# Designing a minibinder against the PARP4 VWFA domain

The target is the VWFA domain of human protein mono-ADP-ribosyltransferase PARP4.

Target sequence: EVIICLDCSSSMEGVTFLQAKQIALHALSLVGEKQKVNIIQFGTGYKELFSYPKHITSNTMAAEFIMSATPTMGNTDFWKTLRYLSLLYPARGSRNILLVSDGHLQDESLTLQLVKRSRPHTRLFACGIGSTANRHVLRILSQCGAGVFEYFNAKSKHSWRKQIEDQMTRL

Starting binder: SLLKRAMDIVADLDEEAESDDENLIDLGNFLALMRIFLRGMKAGKSEREIERQLRRAKRRFRRRRARRRQ

A model of the two together, with the target as the first chain:
Amino acid sequence: EVIICLDCSSSMEGVTFLQAKQIALHALSLVGEKQKVNIIQFGTGYKELFSYPKHITSNTMAAEFIMSATPTMGNTDFWKTLRYLSLLYPARGSRNILLVSDGHLQDESLTLQLVKRSRPHTRLFACGIGSTANRHVLRILSQCGAGVFEYFNAKSKHSWRKQIEDQMTRL
Amino acid sequence: SLLKRAMDIVADLDEEAESDDENLIDLGNFLALMRIFLRGMKAGKSEREIERQLRRAKRRFRRRRARRRQ
Repeated sequence: EVIICLDCSSSMEGVTFLQAKQIALHALSLVGEKQKVNIIQFGTGYKELFSYPKHITSNTMAAEFIMSATPTMGNTDFWKTLRYLSLLYPARGSRNILLVSDGHLQDESLTLQLVKRSRPHTRLFACGIGSTANRHVLRILSQCGAGVFEYFNAKSKHSWRKQIEDQMTRL
Repeated sequence: SLLKRAMDIVADLDEEAESDDENLIDLGNFLALMRIFLRGMKAGKSEREIERQLRRAKRRFRRRRARRRQ
């Protein structure tokens, strides 16, 4: 199953958030019909598209969920989302989290502990965006989550499609 | 999926930004194309009609970009 986690905290405001939506929409477009998907917007709390990951026959509802997102969800408490997900085990196979964020997370140590404790059932891949992105935190989180970190440079957007394809292939 | 085909159609917009202002306009254009796609899907338009509308809007955005660079 694939869980796209879109950072909707206030630090994402501006061009950064528009780029995050673009990345999330590209990623959604590459989710296969045999894969279960969910989308979570997070900040101080979180909002899910579905109450549990589902096979979808149309991407319209999921794309609208991403398009309607705004960077108005406060602080970046990603650990709350991870803790919630830890109570949900995948029905079959592994869980793959795709985090789209500038990396300015609250409680980094707790977040890292939760990532480590969710293995081996959960892998974490990170898409970093923004000129002030905390690439170090995102890289460490993805490494501990047995995934890969990709930074999306606004000045080389021609490479974004391939970078997203590479990430989605790893899932 | 139809979303993947829509993304393939709009890919060229990401390759030509030469300034921060142009990048912002290109992002706005991308979102406008996504709204065209989603409105078409909600209205029950055929895949061909949606693709035609996306390509037409993309060409219009490219022309405006070219004029601004003159």

None of these binders has been made or assayed, so every structure and binding effect is a prediction.

## 1. What does M41→S do?

In the starting design, the first reference, M41 on helix 2 only grazes target S58 and T60. With serine, predicted affinity rises, and this variant becomes the reference. S41 hydrogen-bonds to target T60, while on helix 1, binder D12 and E15 gain salt bridges to target R161, and binder D14 to target K157. The benefit may owe more to this overall reseating than to one hydrogen bond.

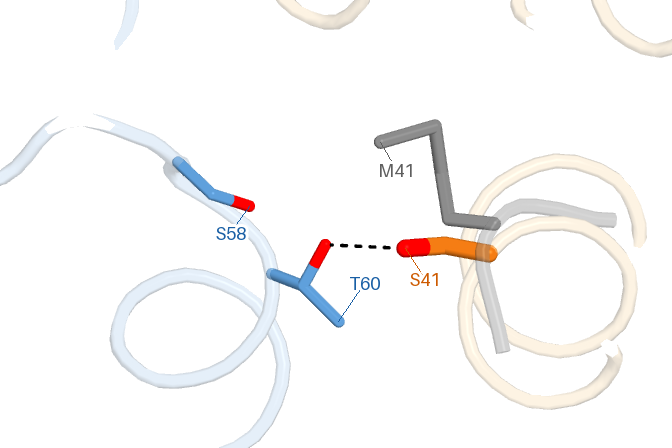
M41→S beside target S58 and T60, with the old side chain gray, the new one orange and target residues blue. In every panel, a dashed line is a polar contact in that particular model; the discussion ignores those that don't recur across predictions.

## 2. How do K4→L and D12→Y fare?

On helix 1, K4 rests against target S29 and L30, and D12 pairs with target R161. The predicted effect is strongly negative. Leucine retains only the S29 contact, and tyrosine finds no steady partner. Losing the salt bridge plausibly hurts, though either substitution could be responsible.

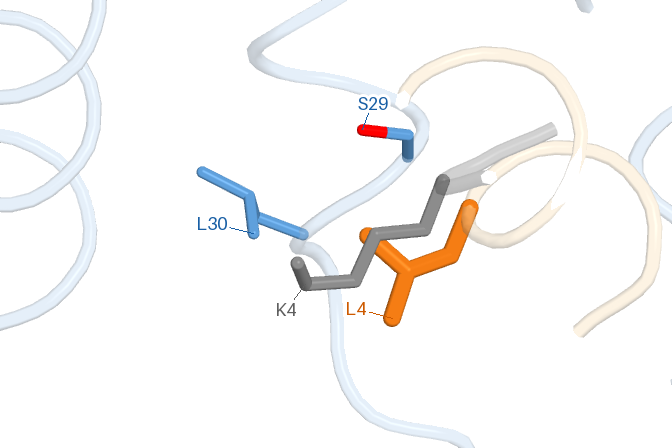
K4→L with target S29 and L30.

## 3. What follows from S1→H, K4→F, D12→E and F30→K?

Binder S1 brushes target S29 and N59, K4 meets target S29 and L30, D12 pairs with target R161, and F30 lies against target Q22 and L25. The variant underperforms badly in silico, with no reliable binding arrangement. Putting a charge against a target leucine is one likely cause.

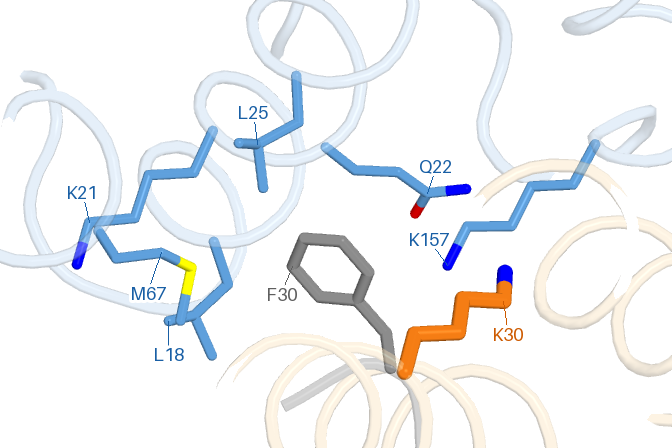
F30→K among target L18, Q22, L25 and M67.

## 4. What happens with E15→H?

E15 on helix 1 touches target H158 and forms a salt bridge with target R161. Histidine is predicted to be tolerated, and the reference stands. It only skims H158, and binder D12 also loses its bridge, suggesting that R161 does not need every acidic partner.

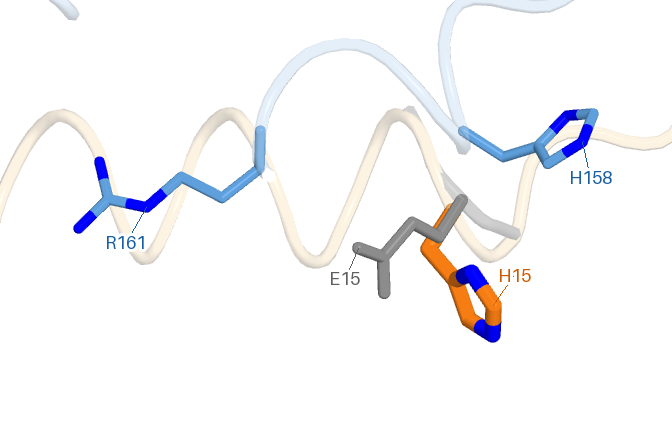
E15→H near target H158 and R161.

## 5. What do D14→T, E15→K, L27→Y and F30→V do together?

Binder D14 engages target Q22 and K157, and E15 target H158 and R161. On helix 2, L27 touches target L18, and F30 target Q22 and L25. Predicted affinity hardly moves, so none is kept.

Threonine preserves the hydrogen bond to Q22, lysine lies along K157 and H158, and tyrosine stays on L18, while valine scarcely reaches Q22. New contacts, including a hydrogen bond from binder N23 to target K157, may offset the lost ring and salt bridges.

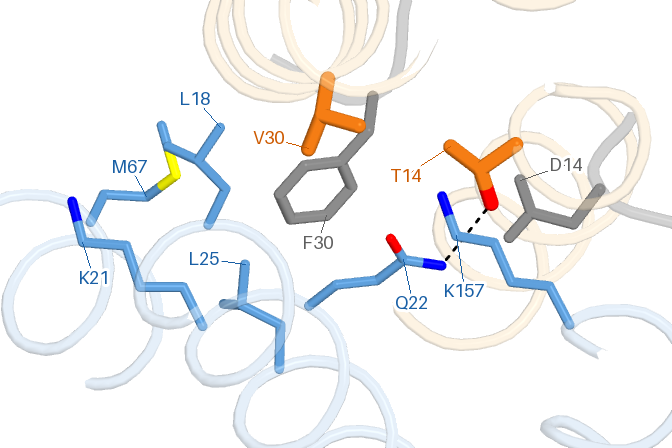
D14→T and F30→V with target Q22, L25 and K157.

## 6. How does the binder respond to M34→K and K42→N?

On helix 2, M34 nestles against target L25 and M67, and K42 forms a salt bridge with target E64. The pair is predicted to be severely damaging, leaving the binder's placement uncertain. Charging a hydrophobic contact and removing an ion pair could both contribute.

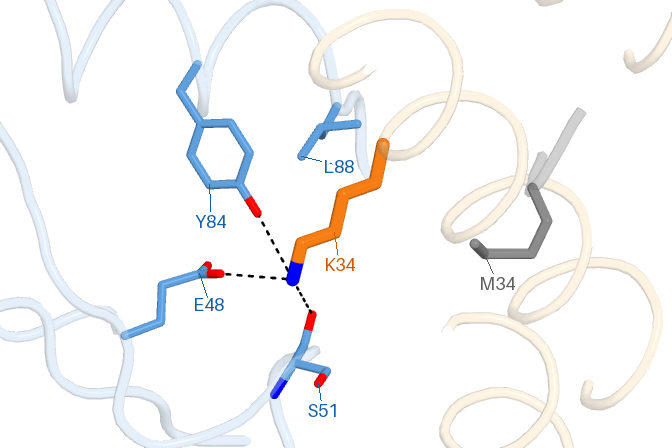
M34→K, with the old binder overlaid on the new pose, near target E48, S51, Y84 and L88.

## 7. What comes of A6→L and S41→K?

Binder A6 has no stable target contact, while S41 hydrogen-bonds to target T60. The variant outperforms the reference in silico and replaces it. Lysine touches T60 without that hydrogen bond, and leucine finds no lasting partner, so the contacts do not explain the gain. Leucine might improve the binder's own packing, but neither substitution is tested alone.

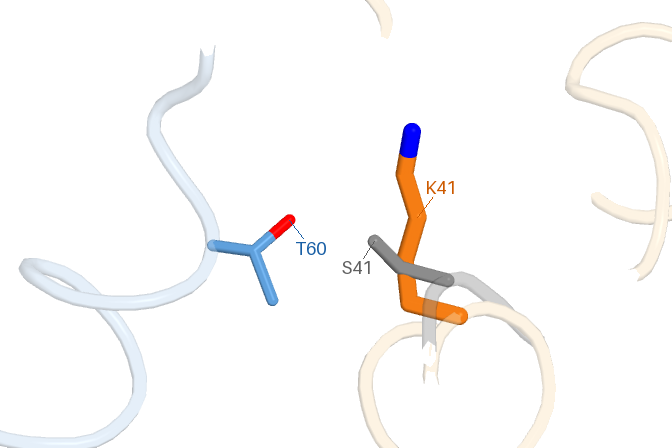
S41→K beside target T60.

## 8. What is the effect of D20→P and E47→D?

D20, at the start of helix 2, lightly touches target K155, and E47 on helix 3 has no regular target partner. The predicted effect is neutral, and the reference is unchanged. Neither new residue holds a target contact, consistent with both lying outside the main interface.

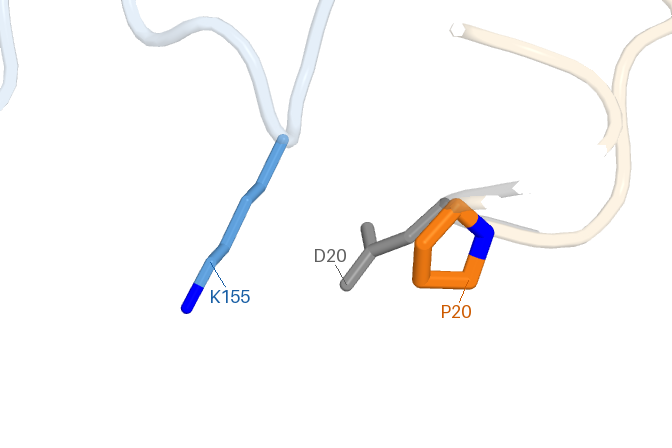
D20→P near target K155.

## 9. What if S19→T and L31→Q accompany D20→P and E47→D?

Binder L31 sits against target L18 and D20 grazes target K155, while binder S19 and E47 make no steady contact. Predicted affinity rises slightly, and all four substitutions enter the reference.

Glutamine still touches L18, and neighboring binder F30 now also reaches target L18 and M67, which may explain the gain. Since D20→P and E47→D are neutral as a pair, one or both additions probably matter.

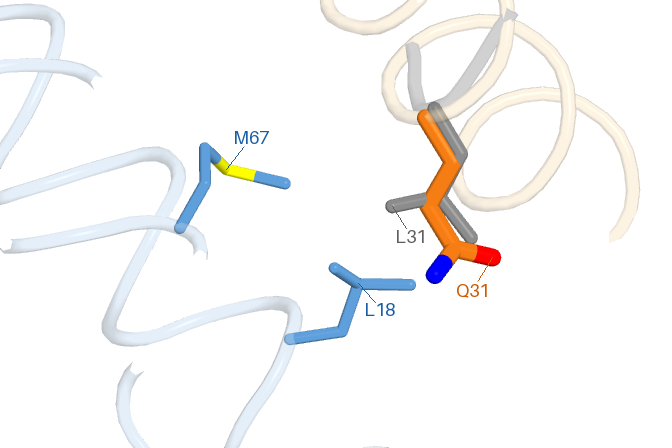
L31→Q with target L18 and M67.

## 10. How do M7→I, A11→Q, D12→M and F30→L play out?

Binder M7 touches target L25 and H26, and binder A11 and D12 meet target R161. F30 spans target L18, K21, Q22, L25 and M67. Predicted affinity falls steeply.

Isoleucine keeps both partners, and glutamine adds a hydrogen bond to the backbone of target K157. However, methionine cannot form the R161 salt bridge, and the smaller leucine misses K21 and M67. Together these losses may outweigh the added bond.

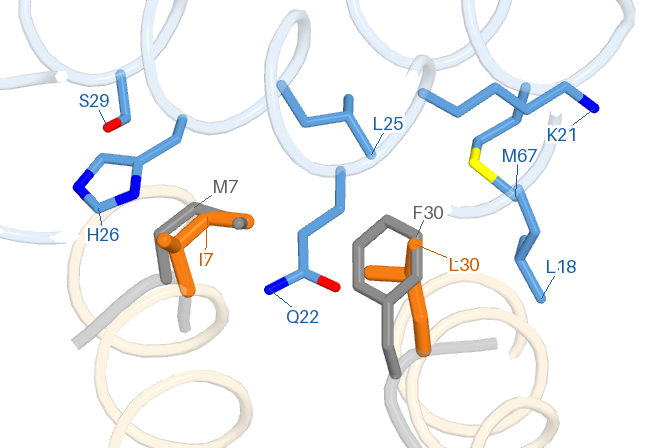
F30→L and M7→I among target L18, Q22, L25, H26 and M67.

## 11. What does S1→Q change?

The binder's first residue makes only glancing contact with target S29 and N59. The variant matches the reference in silico and is not adopted. Glutamine hydrogen-bonds to the S29 backbone, but at an exposed chain end this may merely replace a bond to water.

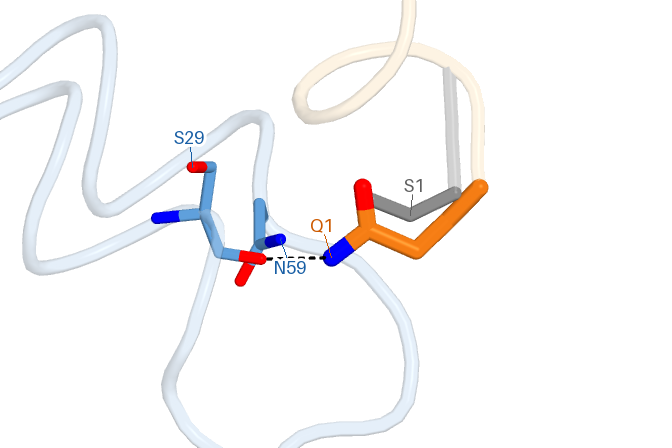
S1→Q beside target S29 and N59.

## 12. Where do L3→Q, M7→I, N23→D and F30→E lead?

On helix 1, L3 contacts target L28, S29 and N59, and M7 target L25 and H26. On helix 2, N23 meets target K157 and the backbone of target A154, and F30 covers the patch around target L25. The predicted effect is sharply negative, and no dependable pose emerges. Making two hydrophobic contact residues polar or charged is a likely cause.

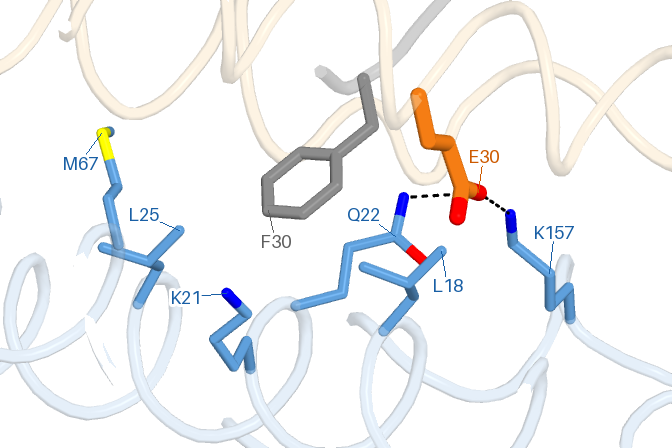
F30→E among target L18, K21, Q22, L25 and M67.

## 13. How does K41→H compare?

Binder K41 leans on target T60. Predicted affinity holds level, so lysine stays. Histidine touches the same threonine, suggesting that this contact does not require a long, charged side chain.

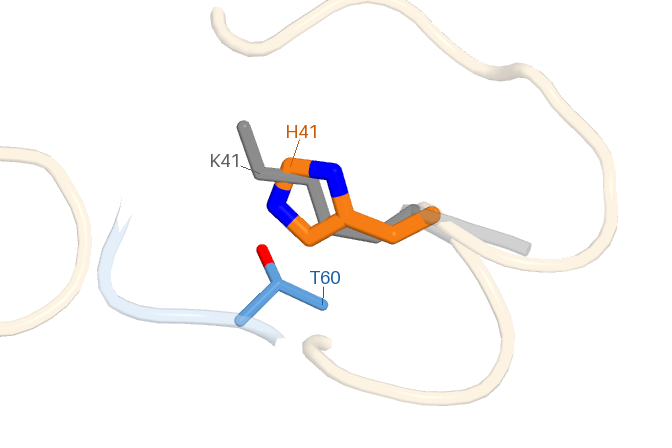
K41→H next to target T60.

## 14. What results from D14→Y, E15→F, F30→T and Q31→L?

Binder D14 and E15 form salt bridges with target K157 and R161 respectively, F30 covers the patch around target L25, and Q31 touches target L18. This combination is predicted to be highly damaging, and the binder cannot be placed with confidence.

Variant 5 changes positions 14, 15 and 30 without penalty, so the particular replacements probably matter. Two aromatics may crowd the target's basic edge, while threonine offers little hydrophobic surface.

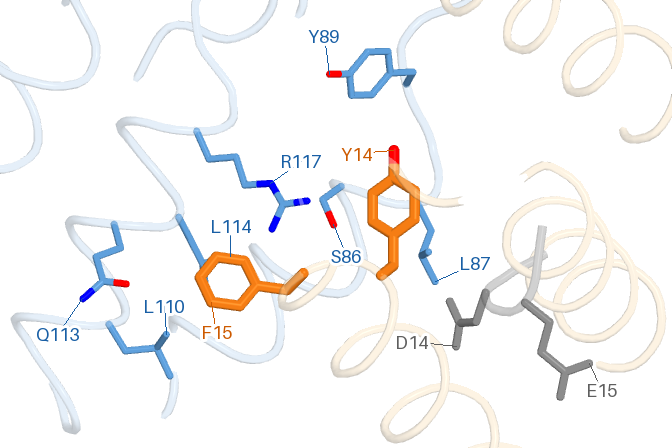
D14→Y and E15→F, with the old binder overlaid on the new pose, near target L87, Y89, L114 and R117.

## 15. What about Q31→F?

Q31 on helix 2 lies against target L18. With phenylalanine, the design underperforms in silico. The ring reaches target L18, K21 and M67, but helix 1 pays: binder M7 leaves target L25, V10 leaves target Q22, and D8 swaps its salt bridge to target R161 for a backbone hydrogen bond. The added bulk seems to shift the binder out of its fit.

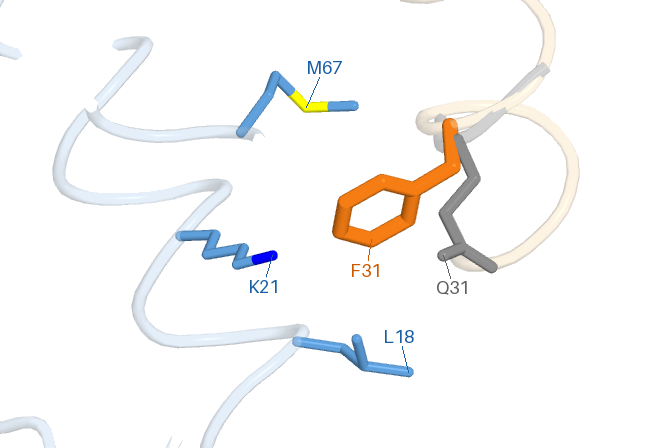
Q31→F with target L18, K21 and M67.

## 16. What do T19→S, Q31→I, K41→M and D47→E bring?

Binder Q31 touches target L18 and K41 target T60, while binder T19 and D47 lack stable partners. The set is predicted to be tolerated but is not kept. Methionine stays on T60, isoleucine only skims target L18 and M67, and binder F30 loses both those residues. This suggests that the extra F30 contacts are dispensable, and that methionine at 41 is not inherently harmful.

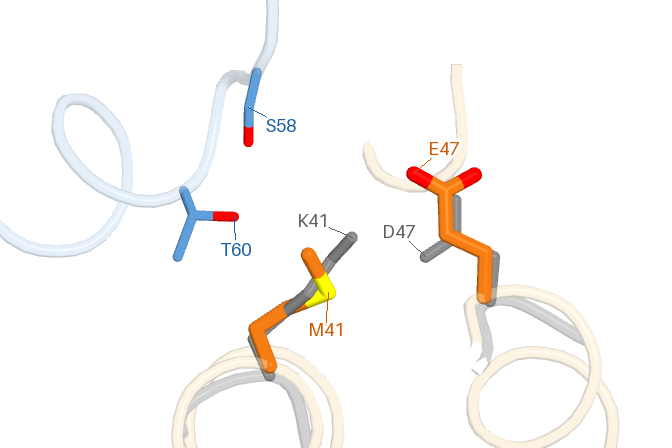
K41→M and D47→E, with target S58 and T60.

## Which design comes out ahead?

Variant 9 is best overall, with predicted affinity far above the start and a confidently modelled interface. It carries A6→L, S19→T, D20→P, L31→Q, M41→K and E47→D.

Final binder: SLLKRLMDIVADLDEEAETPDENLIDLGNFQALMRIFLRGKKAGKSDREIERQLRRAKRRFRRRRARRRQ

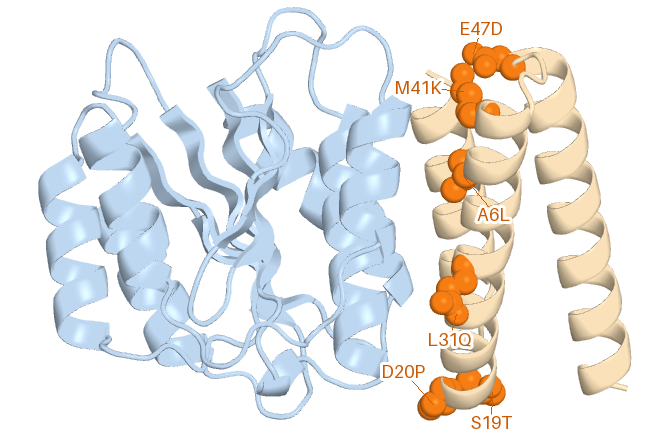
The final complex, with the target pale blue, the binder pale orange and side chains that differ from the start as orange spheres.

## What does this target want from a binder?

The predictions favor a hydrophobic center, with binder L3, M7, L27, F30 and M34 covering target L18, L25, L28 and M67. Beside it they favor a polar rim: binder D8, D12 and E15 pair with target R161, D14 engages target Q22 and K157, and N23 hydrogen-bonds to the backbone of target A154. The acids at 14 and 15 can be replaced in some settings, whereas every variant altering D12 does much worse, always alongside other substitutions.

The predicted gains come from changes around this core. Binder position 41 accepts varied side chains against target T60, and position 31 suits a medium-sized residue better than phenylalanine. The predictions argue against charged or polar residues at binder positions 3, 30 and 34, though that evidence comes from combined substitutions. They favor preserving the fit of both helices over adding contacts at a single site.